The starting design is a 65-residue minibinder against HypA, a bacterial hydrogenase maturation factor.

Target: MHETSLVSALMQQVEAAAMELRASAVHRIRVRIGELAGVEPQLFASAFELFRERTICAAARLEIVTAAAAWTCPGCGAAIAPGQVLRCPDCALPARLASGDEIILERIEMEVPAARDRGRNVPPRRERTMEATDV

Starting binder: PQRYFIFPDEAVRRIERRLRRRGRRVRFGPVRTRGRRYYVEVDDEEAEEIAEEIDEALEEAAADQ

Here is the predicted structure of the unmutated complex.
């Protein structure tokens, strides 16, 4: 359920980009899944396999990269190693989660037909530059 | 045929710098989908090398938090 909703949202973003760029196929999709995102990567991938059918992503490969949670001090920006207490040793401020709780659509790779759909099908202007004088 | 790579606009500067330092002629353009994104257009023959450069830039961006 949770993974299927996330995959559906991801697919909508990919399809919107493919439609805007007039892509003929999506080849690869890279997703970064944070360890605190509450998402099982294997279940996410299985849901993607179902949702890609009958779409421009039908042959697309899903690439998943997992990301560790990163904690920082909101006062000085220093990285804070997670331990018993998430608190900056210099500023005494509670650590802020900087990353690792999201699913990020990082990269889409698609194929776009080069010429026929961008006005390149307009007949070329006829330029008769027969240089009879150049001989 | 053209290969397009689409990525978040936060990575644009890193990707552009990497590709220009390698002397590559690439076209960038915005994508107006949900979430600000850019694309880079490359020839199909260069696609795998460009993908590696983009992935490296994305990893650097992730490491910077």
């Amino acid at each position: 359920m949770h993974e299927t909703s996330l995959v559906s949202a991801l697919m909508q973003q990919v399809e919107a980009a493919a439609m805007e760029l007039r892509a003929s196929a999506v080849h690869r999709i890279r997703v970064r899944i944070g360890e605190l995102a509450g998402v099982e990567p294997q279940l996410f991938a299985s849901a993607f396999e179902l949702f890609r059918e009958r779409t421009i992503c039908a042959a697309a490969r899903l690439e998943i990269v997992t990301a560790a949670a990163a904690w920082t001090c909101p006062g000085c920006g220093a990285a804070i190693a997670p331990g018993q207490v998430l608190r900056c040793p210099d500023c005494a401020l509670p650590a802020r989660l900087a990353s690792g709780d999201e699913i990020i659509l990082e990269r889409i790779e698609m194929e776009v037909p080069a010429a026929r759909d961008r006005g390149r099908n307009v007949p070329p202007r006829r330029e008769r530059t027969m240089e009879a004088t150049d001989v | 045929p053209q290969r397009y790579f689409i990525f978040p606009d936060e990575a644009v500067r890193r990707i552009e710098r990497r590709l220009r330092r390698r002397g590559r002629r690439v076209r960038f353009g915005p994508v107006r989908t949900r979430g600000r994104r850019y694309y880079v257009e490359v020839d199909d023959e260069e696609a795998e090398e460009i993908a590696e450069e983009i992935d490296e830039a994305l990893e650097e961006a992730a490491a910077d938090q």

The binder's first strand pairs with the target's strand around I108 and M110. Its loop around T33 rests against the target helix carrying A16, A17 and E20, while its second helix offers acidic side chains to target R28, R30, R32 and R107. All structures and outcomes here are model predictions, untested by experiment.

Each mutant is compared with the template, the best design so far. Substituted residues always belong to the binder.

## Mutant 1: Q2P and R34I

Q2 forms a backbone hydrogen bond with target V112, and R34 grazes target Q13. Together, Q2P and R34I are a predicted gain for binding. P2 keeps the backbone bond, and I34 settles against target Q13 and A17. Covering that helix surface with a hydrophobic side chain may help, though neither substitution is tested alone. This mutant becomes the template.

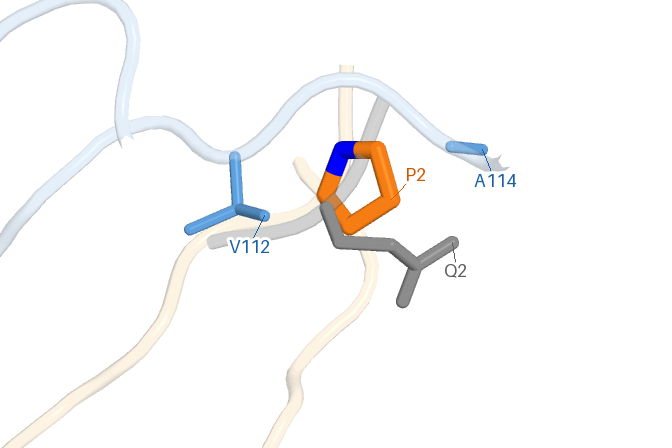
Q2P near target V112 and A114, with the old side chain gray, the new one orange and target residues blue. Each close-up shows one of several predicted models, with close polar atoms joined by dashes; only those that persist from model to model count as bonds in the text.

## Mutant 2: I6V and L58F

I6 nestles among target L21, I108 and M110, while L58 touches target E106. When introduced, these substitutions greatly impair predicted binding. V6 keeps its contact and backbone bond with I108 but loses L21 and M110; F58 adds target I104, and the binder shifts. Valine probably underfills the hydrophobic patch, although the bulkier phenylalanine may share the blame.

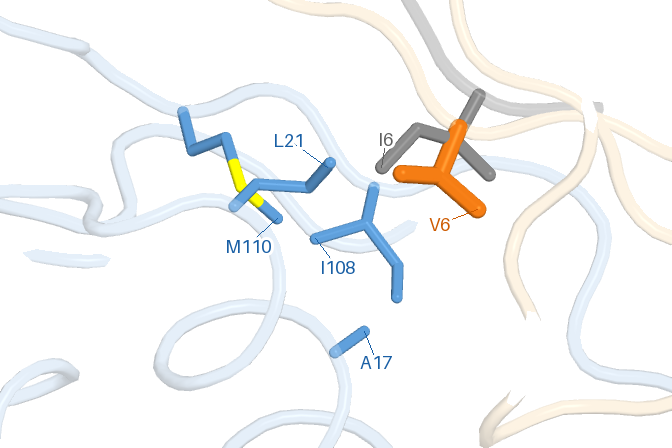
I6V with target A17, L21, I108 and M110.

## Mutant 3: R36G and A62L

Consider R36G, at a loop position with no lasting target contact, and A62L, which lies against target R32. Relative to the template, predicted affinity is lowered. The contacts stay the same and do not explain the loss, though glycine might loosen the loop.

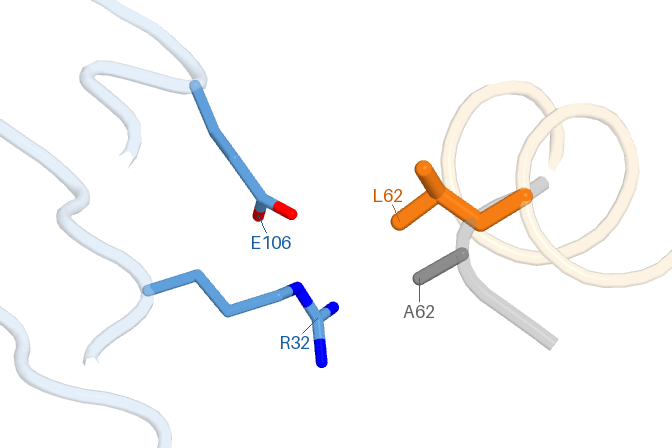
A62L with target R32 and E106.

## Mutant 4: P8A and A51S

P8 leans on target E106, and A51 just reaches target R28 and R107. The pair is a large predicted loss for binding. S51 hydrogen-bonds to both arginines, but A8 nearly lets go of E106, and binder E59 loses its salt bridge to target R32. The new hydrogen bonds may not repay the loss of proline's packing and rigidity.

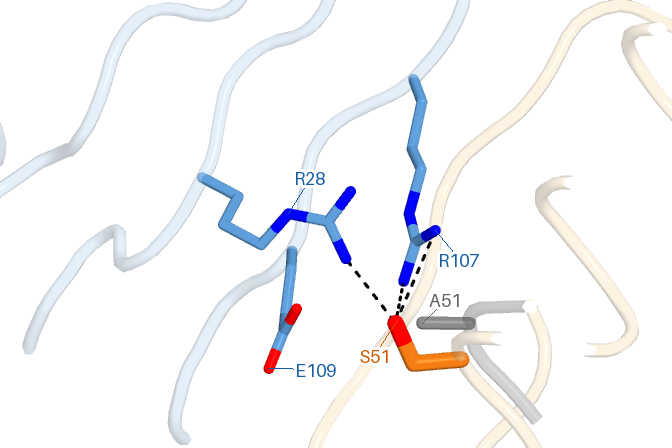
A51S with target R28, R107 and E109.

## Mutant 5: F7L and P8M

F7 only brushes target E106, which P8 contacts more fully. In the model, these substitutions impair binding. L7 now meets target R107, and M8 trades E106 for target I104. Both replacements of P8 accompany losses, suggesting that proline suits this spot, though neither comes alone.

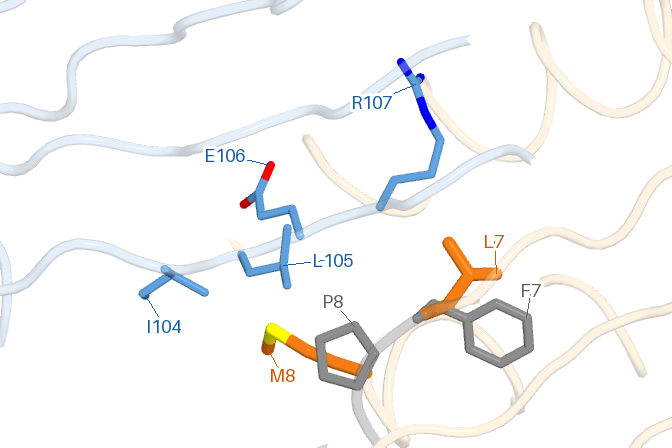
P8M and F7L with target I104, L105, E106 and R107.

## Mutant 6: F5M and F7K

Consider F5M and F7K: F5 lies across target R107 and E109, while F7 hardly meets the target. Expected affinity is sharply lowered. The binder cannot be placed reliably, so there are no new contacts to interpret. Flexible methionine may be a poor stand-in for a flat ring, and lysine adds positive charge near target arginines.

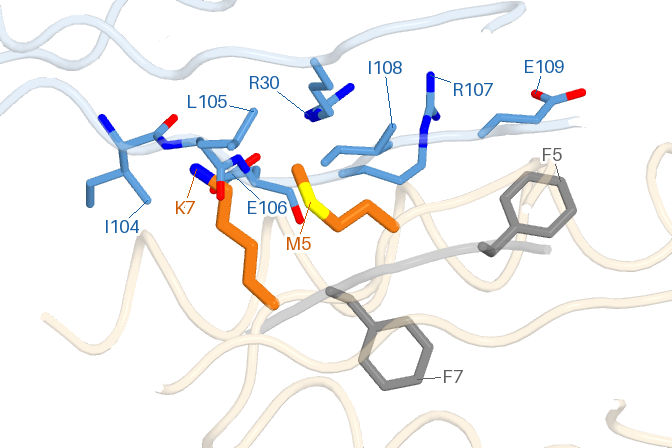
F5M and F7K, overlaid on the earlier pose, with target R30, E106, R107 and E109.

## Mutant 7: F5S and R20N

F5 again gives up the ring that covers target R107 and E109, while R20, in the binder's first helix, has no persistent target contact. This is a large computed loss for binding, and the binding position is again uncertain. Losing F5 is common to this mutant and the previous one, making it the likelier cause, although asparagine could also weaken the helix.

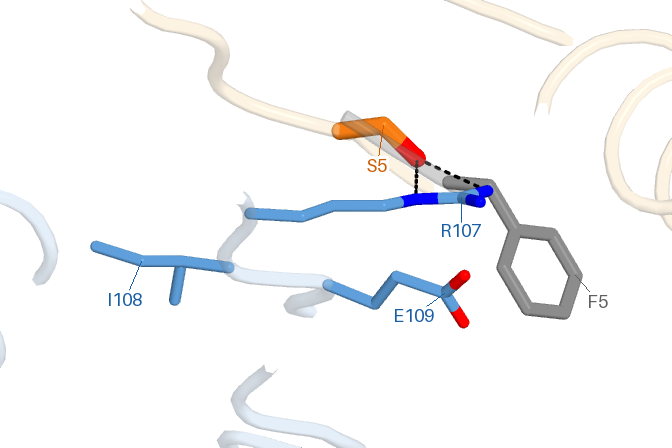
F5S with target R107, I108 and E109.

## Mutant 8: G29R and A51L

G29 sits in a loop without stable target contacts, and A51 scarcely reaches target R28 and R107. Introducing these substitutions improves predicted binding. R29 still finds no regular partner, whereas L51 presses against both arginines. Arginine has a long hydrocarbon stem that leucine can cover, which plausibly explains the gain, though an indirect effect of R29 remains possible. Both substitutions join the template.

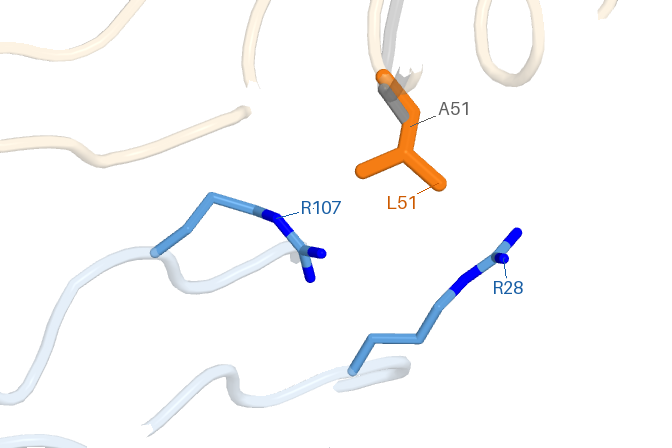
A51L with target R28 and R107.

## Mutant 9: E59T and Q65S

Consider E59T, which removes salt bridges to target R30 and R32, and Q65S, at a terminus that skims target S99. Predicted affinity is about the same. T59 hydrogen-bonds to R30, and S65 makes no lasting contact. The salt bridges seem replaceable, perhaps because water competes for them. The template stays unchanged.

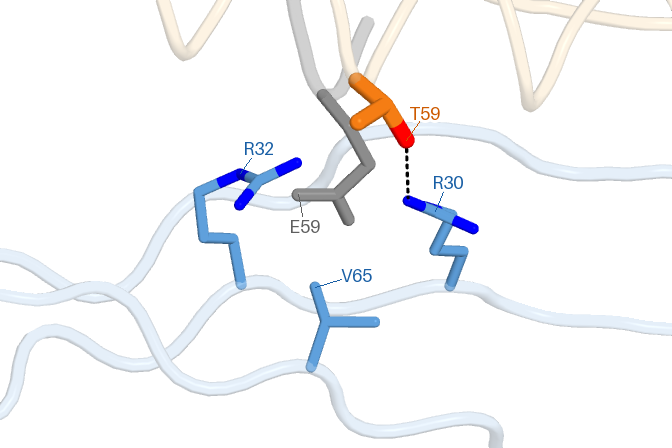
E59T with target R30, R32 and V65.

## Mutant 10: R37I and A47N

R37 hydrogen-bonds to the backbone of target L105, and A47 is at the fringe of target E109. The pair is a large modelled loss for binding, leaving no trustworthy arrangement of the complex. Isoleucine cannot supply that side-chain hydrogen bond, and asparagine is a poorer helix former than alanine; either could matter.

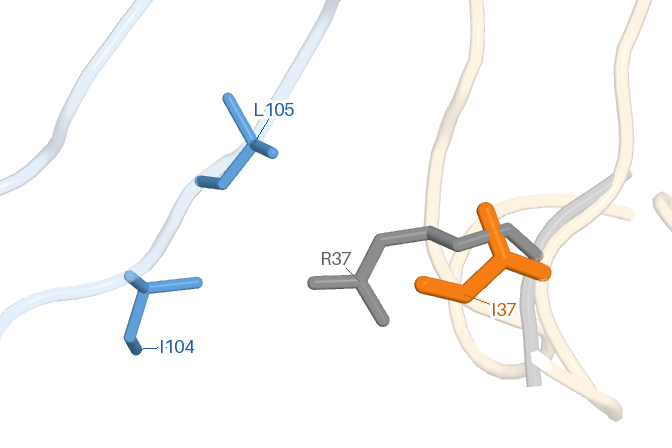
R37I, overlaid on the earlier pose, with target I104 and L105.

## Mutant 11: F7W and D55E

F7 lightly touches target E106. D55 forms salt bridges with target R30 and R107, despite lying near the like-charged target E63. These substitutions severely impair predicted binding. E55 keeps the bridges and W7 meets R107, but the binder shifts: L51 leaves target R28 and R107, and L58 leaves E106. The larger side chains may push the helix off its seat.

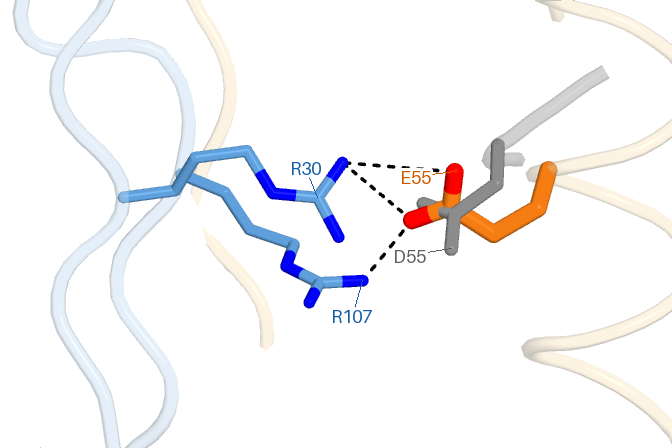
D55E with target R30 and R107, the old binder overlaid on the new pose.

## Mutant 12: R3F and L51Q

Consider R3F and L51Q. R3 lies against target H27 and pairs with target E109, while L51 covers target R28 and R107. Computed affinity is greatly lowered, and no dependable binding position emerges. Either the missing salt bridge or a polar side chain at 51 could be responsible; the latter would fit the loss seen with A51S.

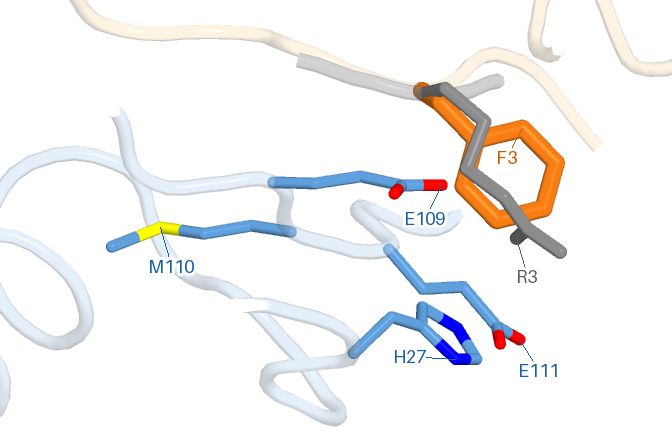
R3F, overlaid on the earlier pose, with target H27, E109, M110 and E111.

## Mutant 13: L58E and Q65E

In this template L58 rests on target E106 and R107, and Q65 skims target S99. The pair is a large predicted loss for binding. E58 gains salt bridges to target R30 and R107 but sits near the negative E106, while E65 has no regular partner. L51 also loses target R28, and E59 loses its bridge to R30. Repulsion and lost hydrophobic packing probably outweigh the new charge pairs.

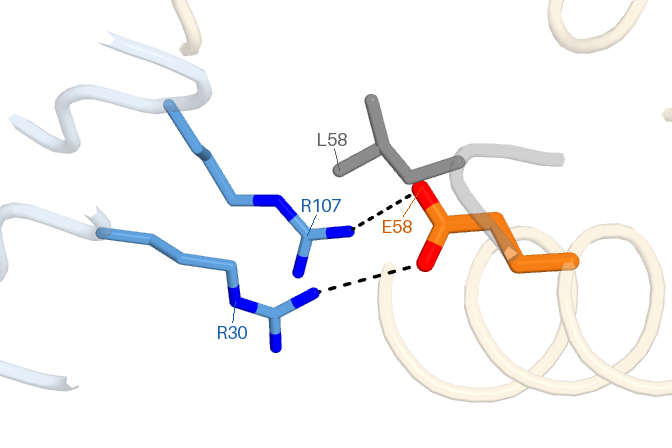
L58E with target R30 and R107, the old binder overlaid on the new pose.

## Mutant 14: Y4Q and Q65A

Y4 lies against target L21 and V112 and shares a backbone hydrogen bond with target M110; Q65 has only its marginal contact. These substitutions strongly impair expected binding, and the binder's placement becomes unreliable. Since position 65 tolerated serine, the likelier cause is removing the aromatic ring from a hydrophobic surface.

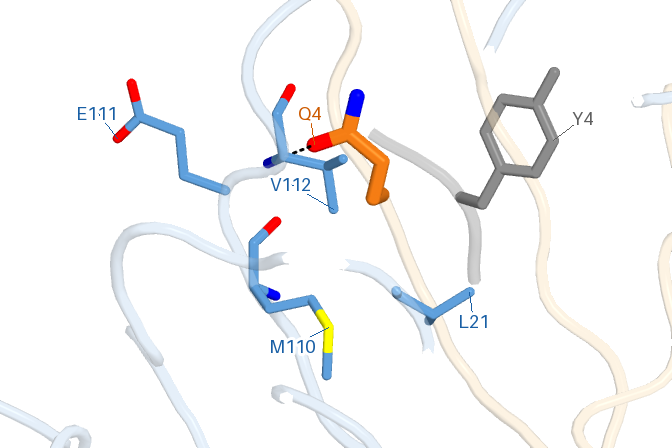
Y4Q with target L21, M110, E111 and V112.

## Mutant 15: P2K and I34Y

Consider P2K, where the backbone bonds to target V112, and I34Y, which touches target Q13 and A17. Predicted affinity is neither clearly raised nor lowered. K2 keeps the backbone bond, and Y34 retains Q13 while exchanging A17 for target L105. Both positions appear accommodating, unless the two effects cancel. The template is retained.

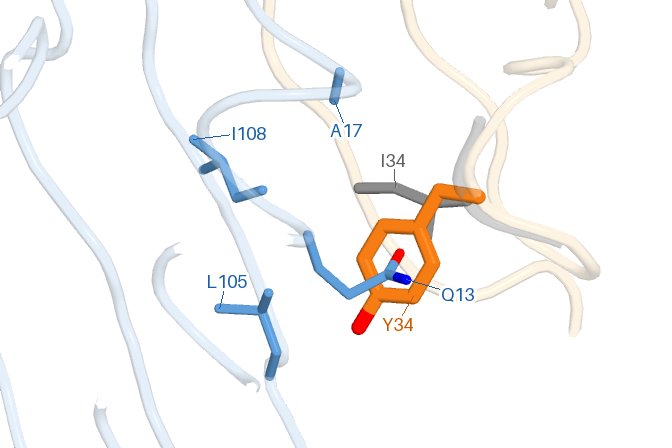
I34Y with target Q13, A17, L105 and I108.

## Mutant 16: P1M and T33I

P1 touches target E111. T33 fits against target A16 and E20, hydrogen-bonding to E20 and to the backbone of target A17. The pair is a large predicted loss for binding, with no reliable placement on the target. Isoleucine is bulkier and lacks threonine's hydroxyl, so it probably disrupts this polar anchor, although P1M may contribute.

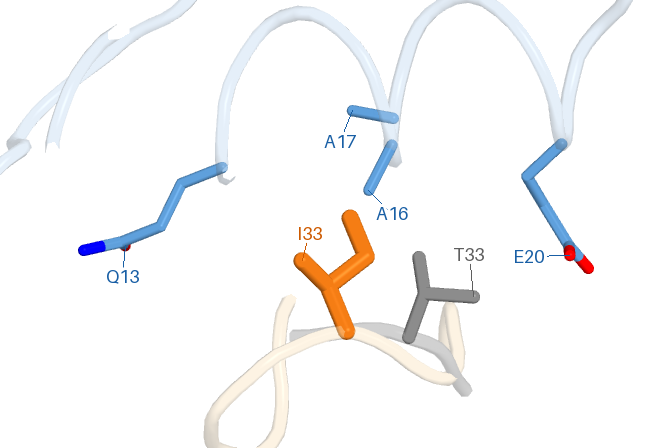
T33I with target Q13, A16, A17 and E20.

## What the target wants

The best design is mutant 8, carrying Q2P, G29R, R34I and A51L. It is predicted to bind far better than the starting design, and its interface is modelled with confidence.

Final binder: PPRYFIFPDEAVRRIERRLRRRGRRVRFRPVRTIGRRYYVEVDDEEAEEILEEIDEALEEAAADQ

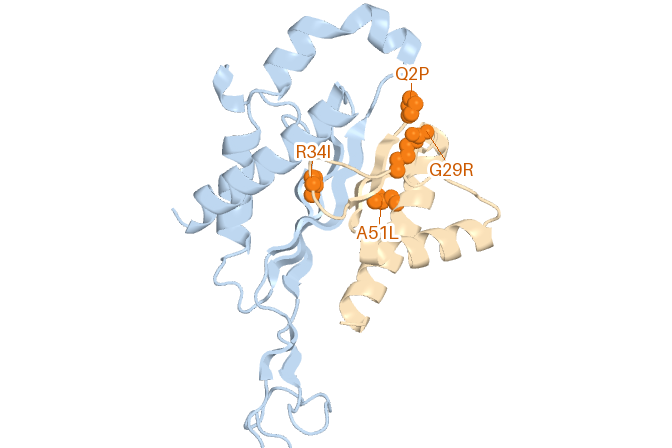
The final complex, target pale blue and binder pale orange, with side chains that differ from the start as orange spheres.

Because substitutions come in pairs, preferences at single positions are inferences. The predictions favor an intact pairing of the binder's first strand with the target, supported by aromatic Y4 and F5, a full-sized hydrophobic I6 against target L21, I108 and M110, and proline at 8. They also favor keeping R3 beside target E109 and R37 at the backbone of target L105.

Against the target helix, they favor the small hydrogen-bonding T33 near E20, with isoleucine or tyrosine at 34. Across the target's arginine-rich sheet, they favor leucines at 51 and 58 flanking the short, acidic D55. Binder positions 2, 59 and 65 look more forgiving.

The changes to avoid, on these predictions, are trimming the first strand's hydrophobic side chains, adding bulk at 55 or 58, and putting polar groups at 51 or 58, even where they offer new hydrogen bonds or salt bridges.